Researcher: Which surface does this minibinder cover? The target is a dinitrogenase iron-molybdenum cofactor biosynthesis protein from the Asgard group, possibly just one domain of it.

Target: MKIAFPTTSANGLDATIYEHFGRARTFVIVDTKSNEVQNVDNTSEHFGGKQAPPFFLKGLGVTTLICKGLGRKAIVYFEQIGIDVYLTQNNSVKDALSAYKEDKLTLATERDSCKEGRHH

Starting binder: SPPPSPKELEERIRDMAFRLMVADMDRRERNGEYPGVERGGHATPDQMQATWEEAMAEAKAAQ

Predicted starting complex, target first:
Amino acid sequence: MKIAFPTTSANGLDATIYEHFGRARTFVIVDTKSNEVQNVDNTSEHFGGKQAPPFFLKGLGVTTLICKGLGRKAIVYFEQIGIDVYLTQNNSVKDALSAYKEDKLTLATERDSCKEGRHH
Amino acid sequence: SPPPSPKELEERIRDMAFRLMVADMDRRERNGEYPGVERGGHATPDQMQATWEEAMAEAKAAQ
Repeated sequence: MKIAFPTTSANGLDATIYEHFGRARTFVIVDTKSNEVQNVDNTSEHFGGKQAPPFFLKGLGVTTLICKGLGRKAIVYFEQIGIDVYLTQNNSVKDALSAYKEDKLTLATERDSCKEGRHH
Repeated sequence: SPPPSPKELEERIRDMAFRLMVADMDRRERNGEYPGVERGGHATPDQMQATWEEAMAEAKAAQ
């Protein structure tokens, strides 16, 4: 399976997870079967401007997004196209990936992650 | 204050467009505006993409 992390830099497992999904400059993509790590630019010059973000990640073969925060409705829209969302308090990709593999992260859902109808 | 760099401006546009897309899709769902689904319908993949394109245009214009 492929897991995506919105990051501040193209620094693989050492990258810092960025708090603002919509502004992330890069994604780190981890393939859990091969353990391959890929840095992907989130710019209009490559992939970022033409496709809606859920389709951009889906096109990369991503099935899981791990981030620090995502609005309740955005979580639903990711899930509708087959991308599970997990929320983490970890700052690095490496630590968040370890927490995910140890079942220490919570699957984000509309009811579990947000009580408000407001977008975040 | 100094203007944002071209890269920072692009990031702001994408972030705004994402927020606009999600808000617009949510509003349309609540208002029953998606054809073919009478109660609580969701956008199709094509409608989501179309909404993204409109949101990008709006976000660019707001700069």

Modeller: It covers a patch of short helices and loops. The target's F21, P53, F55, L70, A74 and Y77 offer nonpolar surface, bordered by R23, R25, K73 and exposed loop backbone. The binder lays two helices, joined by a loop, across it. All structures and outcomes here are computed rather than measured, so real binding may differ.

Researcher: In what direction, if any, would P45A move binding?

Modeller: Upward, by prediction. Position 45, in the binder's second helix, rests against the target's F55 as either proline or alanine. Alanine may suit the helix better, but the contacts don't explain the gain. This variant becomes the parent sequence, the best so far and the base for further swaps.

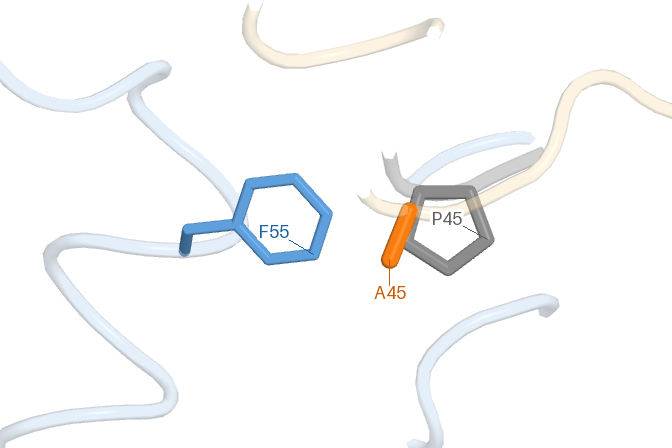
P45A beside the target's F55, with the old side chain gray, the new one orange and target residues blue. The close-ups each come from a single predicted structure, whose polar contacts are dashed; some don't hold up in repeat predictions, and the text doesn't count them.

Researcher: What happens to binding if we go with K7E, E38P and H42R together?

Modeller: It is predicted to improve. In the binder's loop, R42 still lies against the target's Q80, without histidine's hydrogen bond, and the backbone of neighbouring A43 now bonds to Q80. Binder W52 also gains contact with target G49. In the first helix, E7 only grazes the target's R25, where lysine lay against it, and position 38 makes no lasting contact either way. No single swap can take the credit, and all three enter the parent sequence.

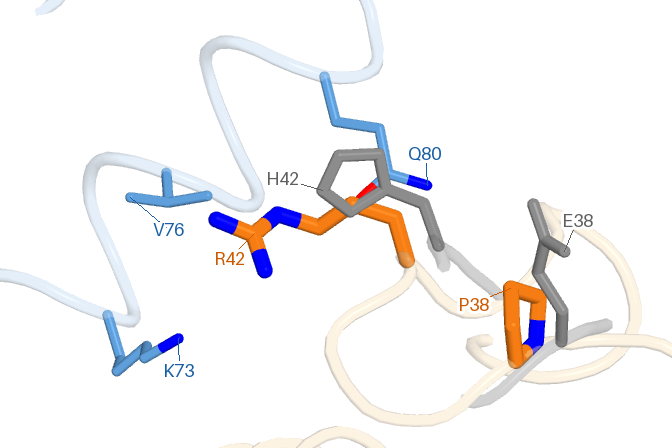
H42R and E38P, with the target's K73, V76 and Q80.

Researcher: F18I would impair recognition of the target. True?

Modeller: True, predicted recognition is severely impaired. From the binder's first helix, F18 sits in a hydrophobic pocket formed by the target's F21, P53, L70, A74 and F78. With isoleucine, no reliable bound arrangement emerges. A shorter, branched side chain probably cannot fill the space that the flat ring occupies.

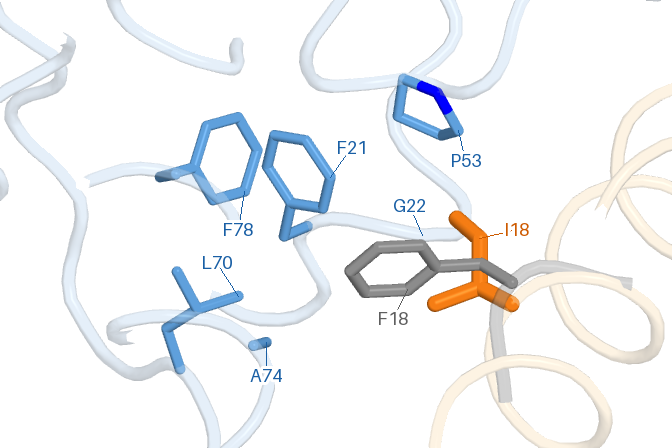
F18I laid onto the earlier design's pose, among the target's F21, G22, P53, L70, A74 and F78.

Researcher: I only have budget for variants that improve binding. Does F18W with E29Y and E53Q qualify?

Modeller: It doesn't; expected binding falls sharply. W18 picks up the target's G22 and P54 but loses L70, suggesting that the larger ring sits differently in the pocket. At the binder's position 29, tyrosine gives up glutamate's hydrogen bond and contact with target Y77. Binder Q53 gains a hydrogen bond to the backbone of target K50, but the combination still loses, and the blame can't be divided.

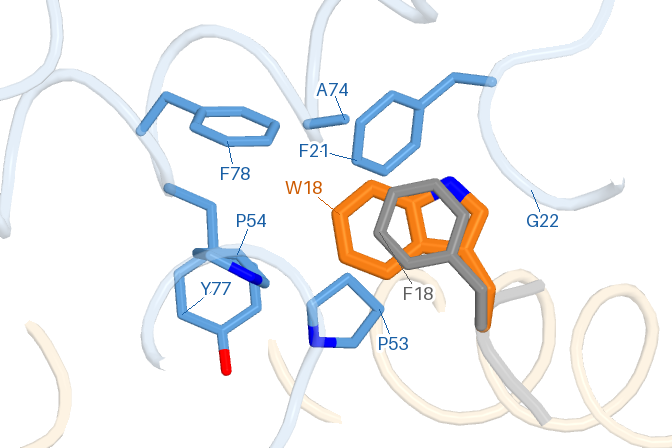
F18W with the target's F21, G22, P53, P54, A74, Y77 and F78.

Researcher: Does the A45P variant hold on to the target more tightly?

Modeller: Seemingly not; its predicted grip stays similar. The restored proline meets the target's F55 as alanine does, while binder M56 loses contact with target G49. Alanine's earlier advantage doesn't show in this background, so I wouldn't make much of it. The parent sequence keeps A45.

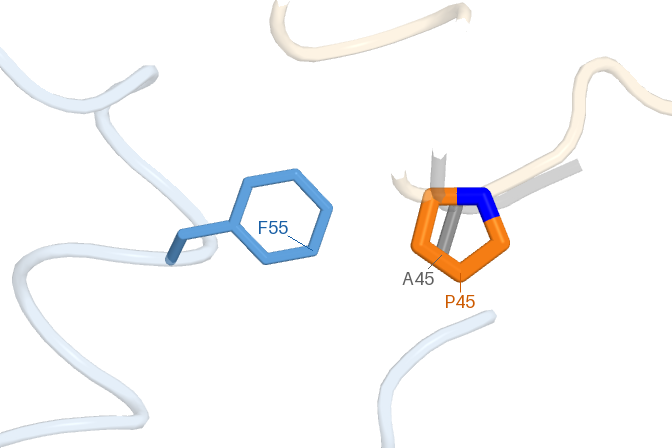
A45P beside the target's F55.

Researcher: Which way, if any, would F18Y move binding?

Modeller: Steeply downward, in the prediction. Tyrosine keeps the target's F21 and P53 and touches G22, but loses L70, A74 and F78. Binder V22 also comes away from target A74 and Y77. The only addition is a hydroxyl, which is probably costly to fit and bury in this nonpolar pocket.

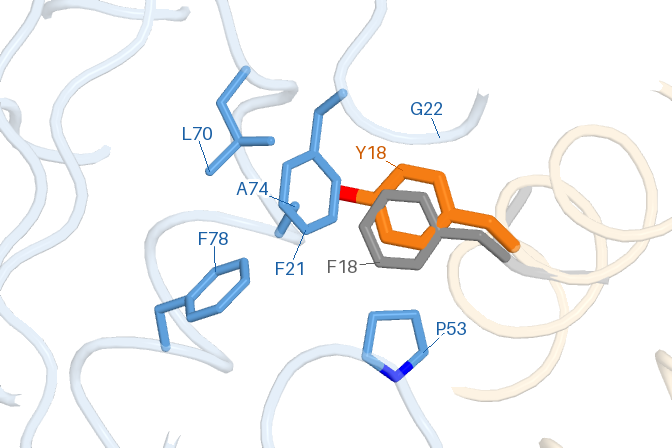
F18Y with the target's F21, G22, P53, L70, A74 and F78.

Researcher: What happens if we go with R14Y?

Modeller: Modelled binding gets weaker. R14, in the binder's first helix, hydrogen-bonds to the backbone of the target's N42. Tyrosine still bonds to N42 and adds contact with P53, while a salt bridge to target R23 shifts from binder E11 to D15. The contacts give no clear cause, though flexible, charged arginine may suit exposed backbone better.

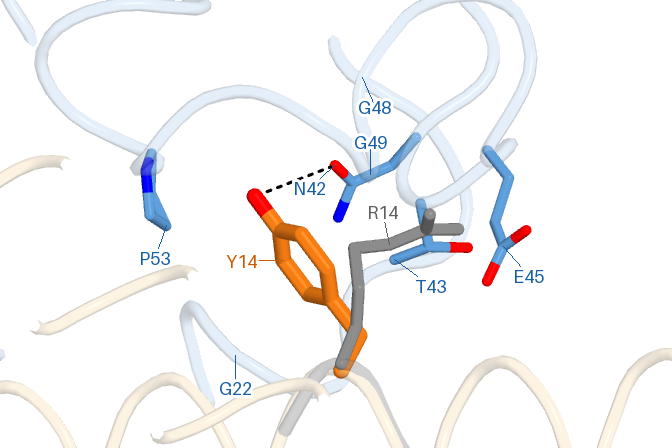
R14Y with the target's G22, N42, T43, E45, G48, G49 and P53.

Researcher: Combining E7V, E11D and R42K would impair recognition. True?

Modeller: Not true; predicted recognition stays steady. V7 rests against the target's R25, and D11 keeps a salt bridge to R25 while losing the one to R23. K42 meets target Q80 as arginine does, although binder A43 loses its bond there. Binder R14 trades the backbone of target N42 for that of R23. Gains and losses may cancel, and the parent sequence stands.

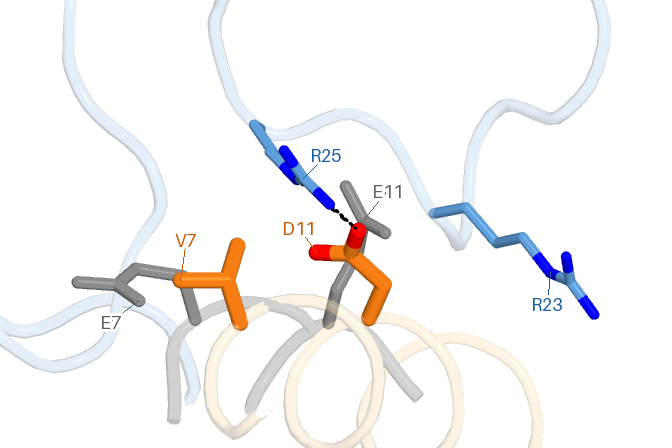
E11D and E7V with the target's R23 and R25.

Researcher: Does E7K earn a place in my budget for better binders?

Modeller: It doesn't; computed binding is flat. Glutamate only brushes the target's R25, and lysine makes no lasting contact. Binder R14 lets go of target N42, and W52 of G49, without evident cost. Since this undoes K7E, that swap probably contributed little to the earlier gain.

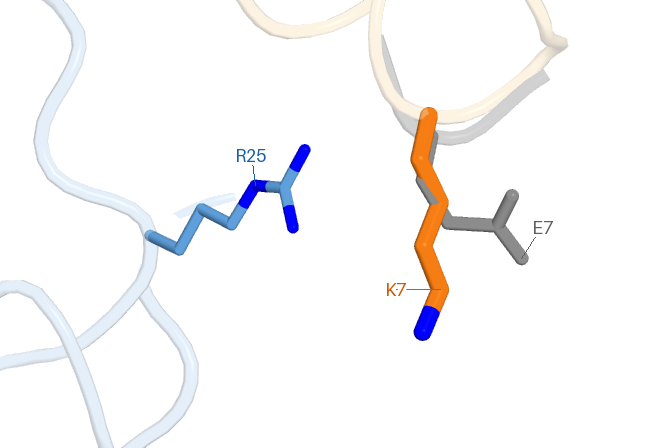
E7K near the target's R25.

Researcher: Does the variant with V22L, M25W and M48I hold on more tightly?

Modeller: Seemingly not; its predicted grip loosens greatly. In the first helix, L22 keeps valine's contacts with the target's K73, A74 and Y77, while W25 spreads from Y77 onto K73, V76 and Q80. In the second helix, I48 retains Y77 but loses methionine's reach to P54 and F55. Binder F18 also slips off target L70. The added bulk may disturb how the helices sit, but no swap is isolated.

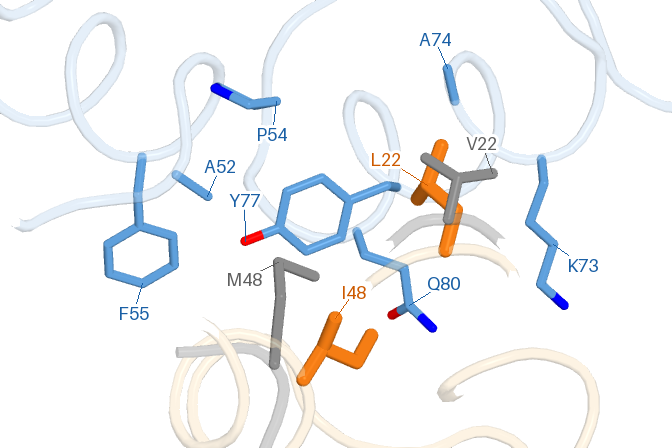
V22L and M48I with the target's A52, P54, F55, K73, A74, Y77 and Q80.

Researcher: In what direction would W52R move binding, if at all?

Modeller: Far downward, by prediction. W52, in the binder's second helix, lies against the target's G49, Q51, A52 and P53, and hydrogen-bonds to the backbone of G49 and Q51. Arginine yields no dependable complex. It can donate hydrogen bonds too, so the missing ingredient is probably tryptophan's broad, rigid ring.

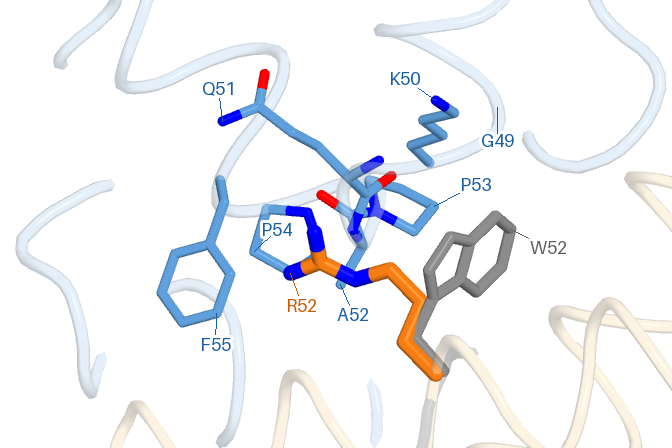
W52R laid onto the earlier design's pose, beside the target's stretch from G49 to F55.

Researcher: What if we go with E10D, F18Y and A45V?

Modeller: Predicted binding gets much weaker. D10, in the first helix, keeps contact with the target's T43 and adds hydrogen bonds to S44, and V45 still meets F55. But Y18 again loses L70, A74 and F78. F18Y causes a large drop alone, so it is the likely culprit.

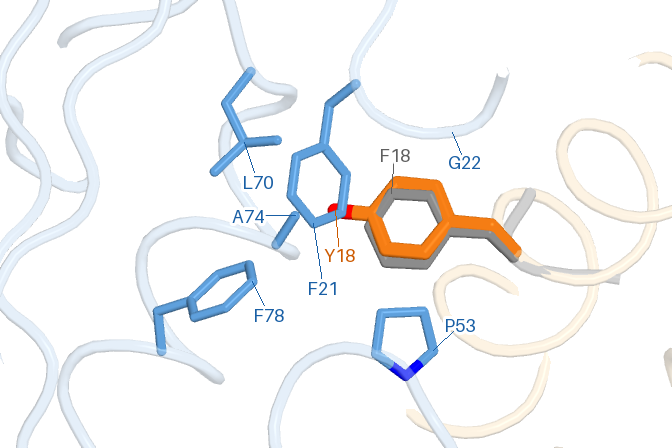
F18Y with the target's F21, G22, P53, L70, A74 and F78.

Researcher: R14T would impair recognition. True?

Modeller: True, and the predicted loss is large. Threonine gives up arginine's hydrogen bond and contact with the target's N42, and only skims G22. Binder Q49 also leaves target F55. Tyrosine, which still reaches N42, costs less, so length may matter here, although E7K loses the N42 contact without such a penalty.

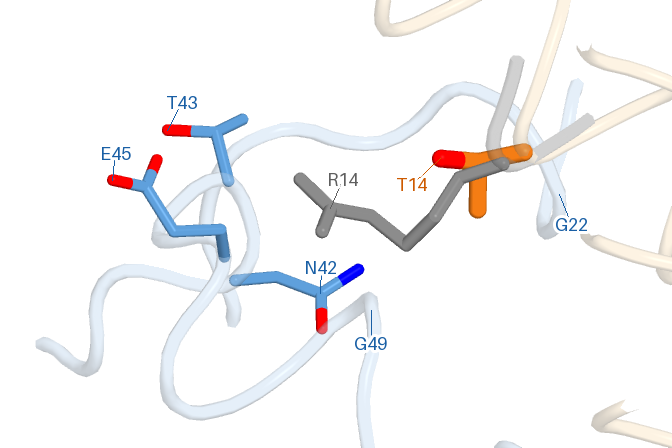
R14T with the target's G22, N42, T43, E45 and G49.

Researcher: On my improvements-only budget, does F18T with V22Y and M56W qualify?

Modeller: It doesn't; expected binding drops steeply, with no trustworthy placement on the target. Small, polar threonine replaces the pocket-filling ring. Larger rings replace V22, which sits against the target's K73, A74 and Y77, and M56, which touches G49. The other swaps at position 18 make F18T a suspect, but crowding could contribute.

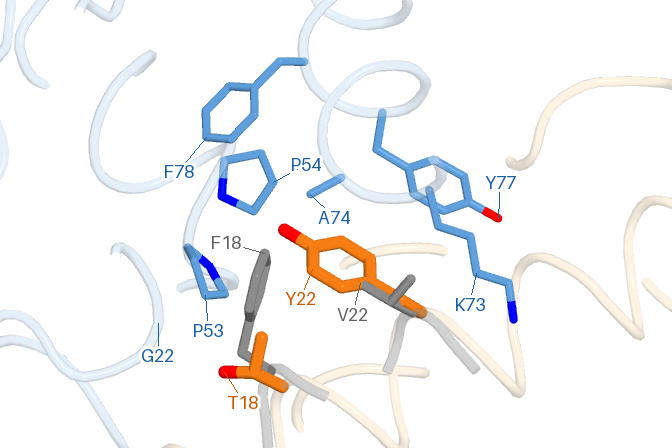
V22Y and F18T with the target's G22, P53, P54, K73, A74, Y77 and F78.

Researcher: Does the W52E variant hold on more tightly?

Modeller: Seemingly not; its modelled grip is far looser, and no convincing complex forms. Glutamate can neither cover the target's loop from G49 to P53 as tryptophan does nor donate a hydrogen bond to its backbone. With either charge faring badly, the ring itself looks important.

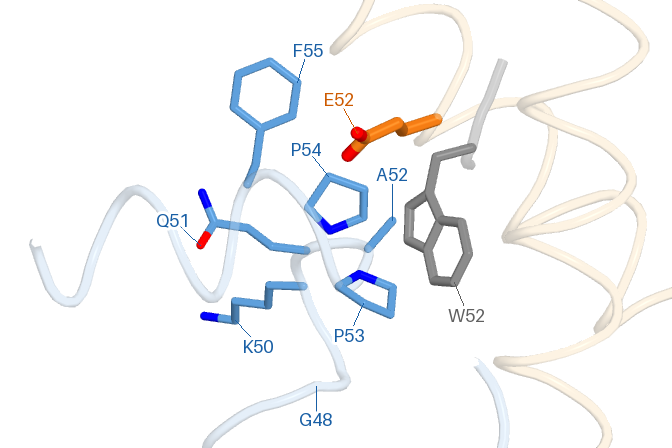
W52E with the target's G48 and its stretch from K50 to F55.

Researcher: Which way, if any, would E7L, D26E and E53D together move binding?

Modeller: Downward, by prediction. L7 gains contact with the target's R25, and position 53 only grazes K50 with either acid. In the first helix, E26 still touches the target's K73 and keeps its backbone bond to Y77, but loses aspartate's salt bridge to K73. The extra carbon may misplace the charge, though that swap isn't isolated.

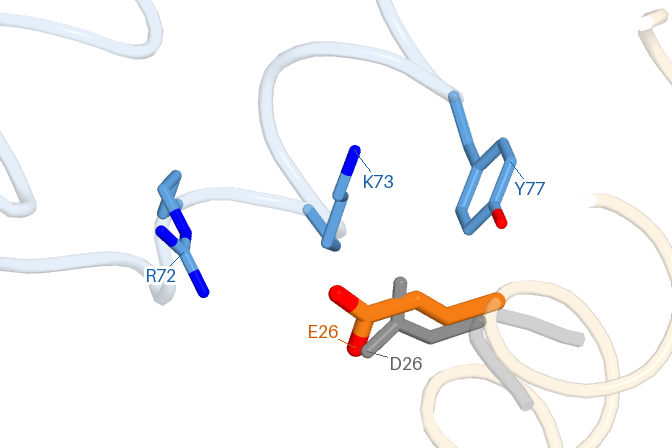
D26E with the target's R72, K73 and Y77.

Researcher: What happens to binding with R14Y, R42Q and Q49F?

Modeller: It is predicted to weaken greatly, and the binder finds no well-defined position. R14Y is already unfavorable alone, and R42Q changes the loop's contact with the target's Q80. Q49, in the second helix, hydrogen-bonds to the backbone of target K50 and A52, which a phenylalanine side chain cannot do. That could deepen the loss.

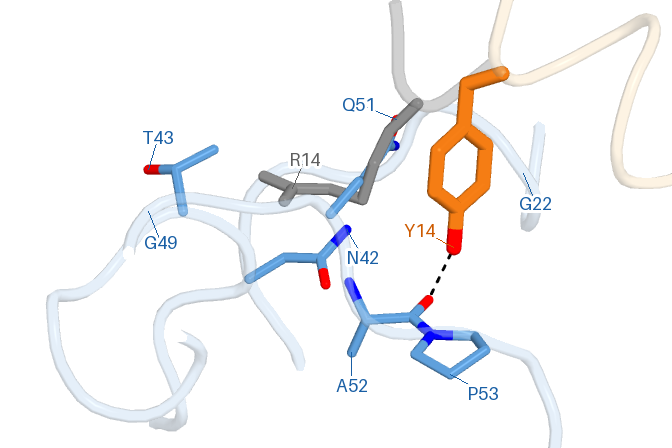
R14Y with the target's G22, N42, T43, G49, Q51, A52 and P53.

Researcher: E7D would impair recognition. True?

Modeller: Not true; predicted recognition stays steady. Both acids hardly reach the target's R25. Binder W52 and M56 lose contact with target G49 without apparent cost. Position 7 seems peripheral, and the parent sequence keeps glutamate.

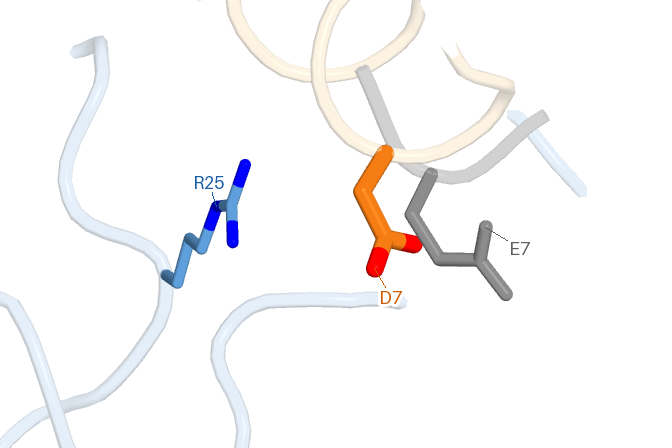
E7D near the target's R25.

Researcher: Does M21W qualify for my budget?

Modeller: It qualifies; predicted binding goes up. M21, in the binder's first helix, only brushes the target's A52. Tryptophan lies against both A52 and P54, and binder M48 gains contact with target Q80 and I81. The ring probably covers nonpolar surface that methionine leaves underused. This swap joins the parent sequence.

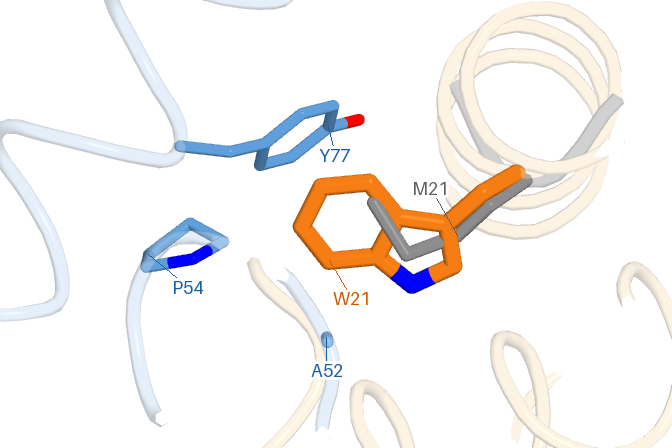
M21W with the target's A52, P54 and Y77.

Researcher: Which design is best overall?

Modeller: That one, carrying K7E, M21W, E38P, H42R and P45A. It is predicted to bind far better than the start, with a confidently modelled interface.

Final binder: SPPPSPEELEERIRDMAFRLWVADMDRRERNGEYPGVPRGGRATADQMQATWEEAMAEAKAAQ

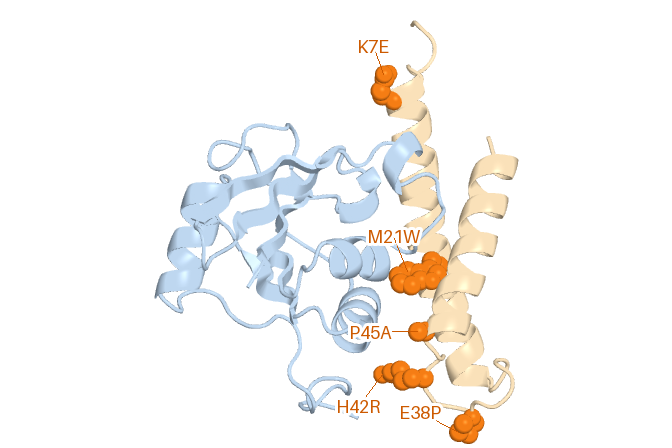
The final complex, with the target pale blue, the binder pale orange and side chains that differ from the start as orange spheres.

Researcher: So what does this target want from a binder?

Modeller: The predictions favor well-fitted aromatic rings: binder F18 in the target's F21, P53, L70, A74 and F78 pocket, W52 along its loop from G49 to P53, and W21 over A52 and P54. Around them, they favor a long hydrogen-bond donor, arginine, at binder position 14 near target N42.

With less certainty, since these change only in combinations, they favor keeping binder V22, M25 and M48 against target Y77, D26 paired with K73, and Q49 bonded to the loop backbone. Binder position 7 tolerates either charge, and position 45 takes alanine or proline. The swaps to avoid are those that shrink F18 or add a hydroxyl to it, replace W52 with a charged residue, or put threonine or tyrosine in place of R14.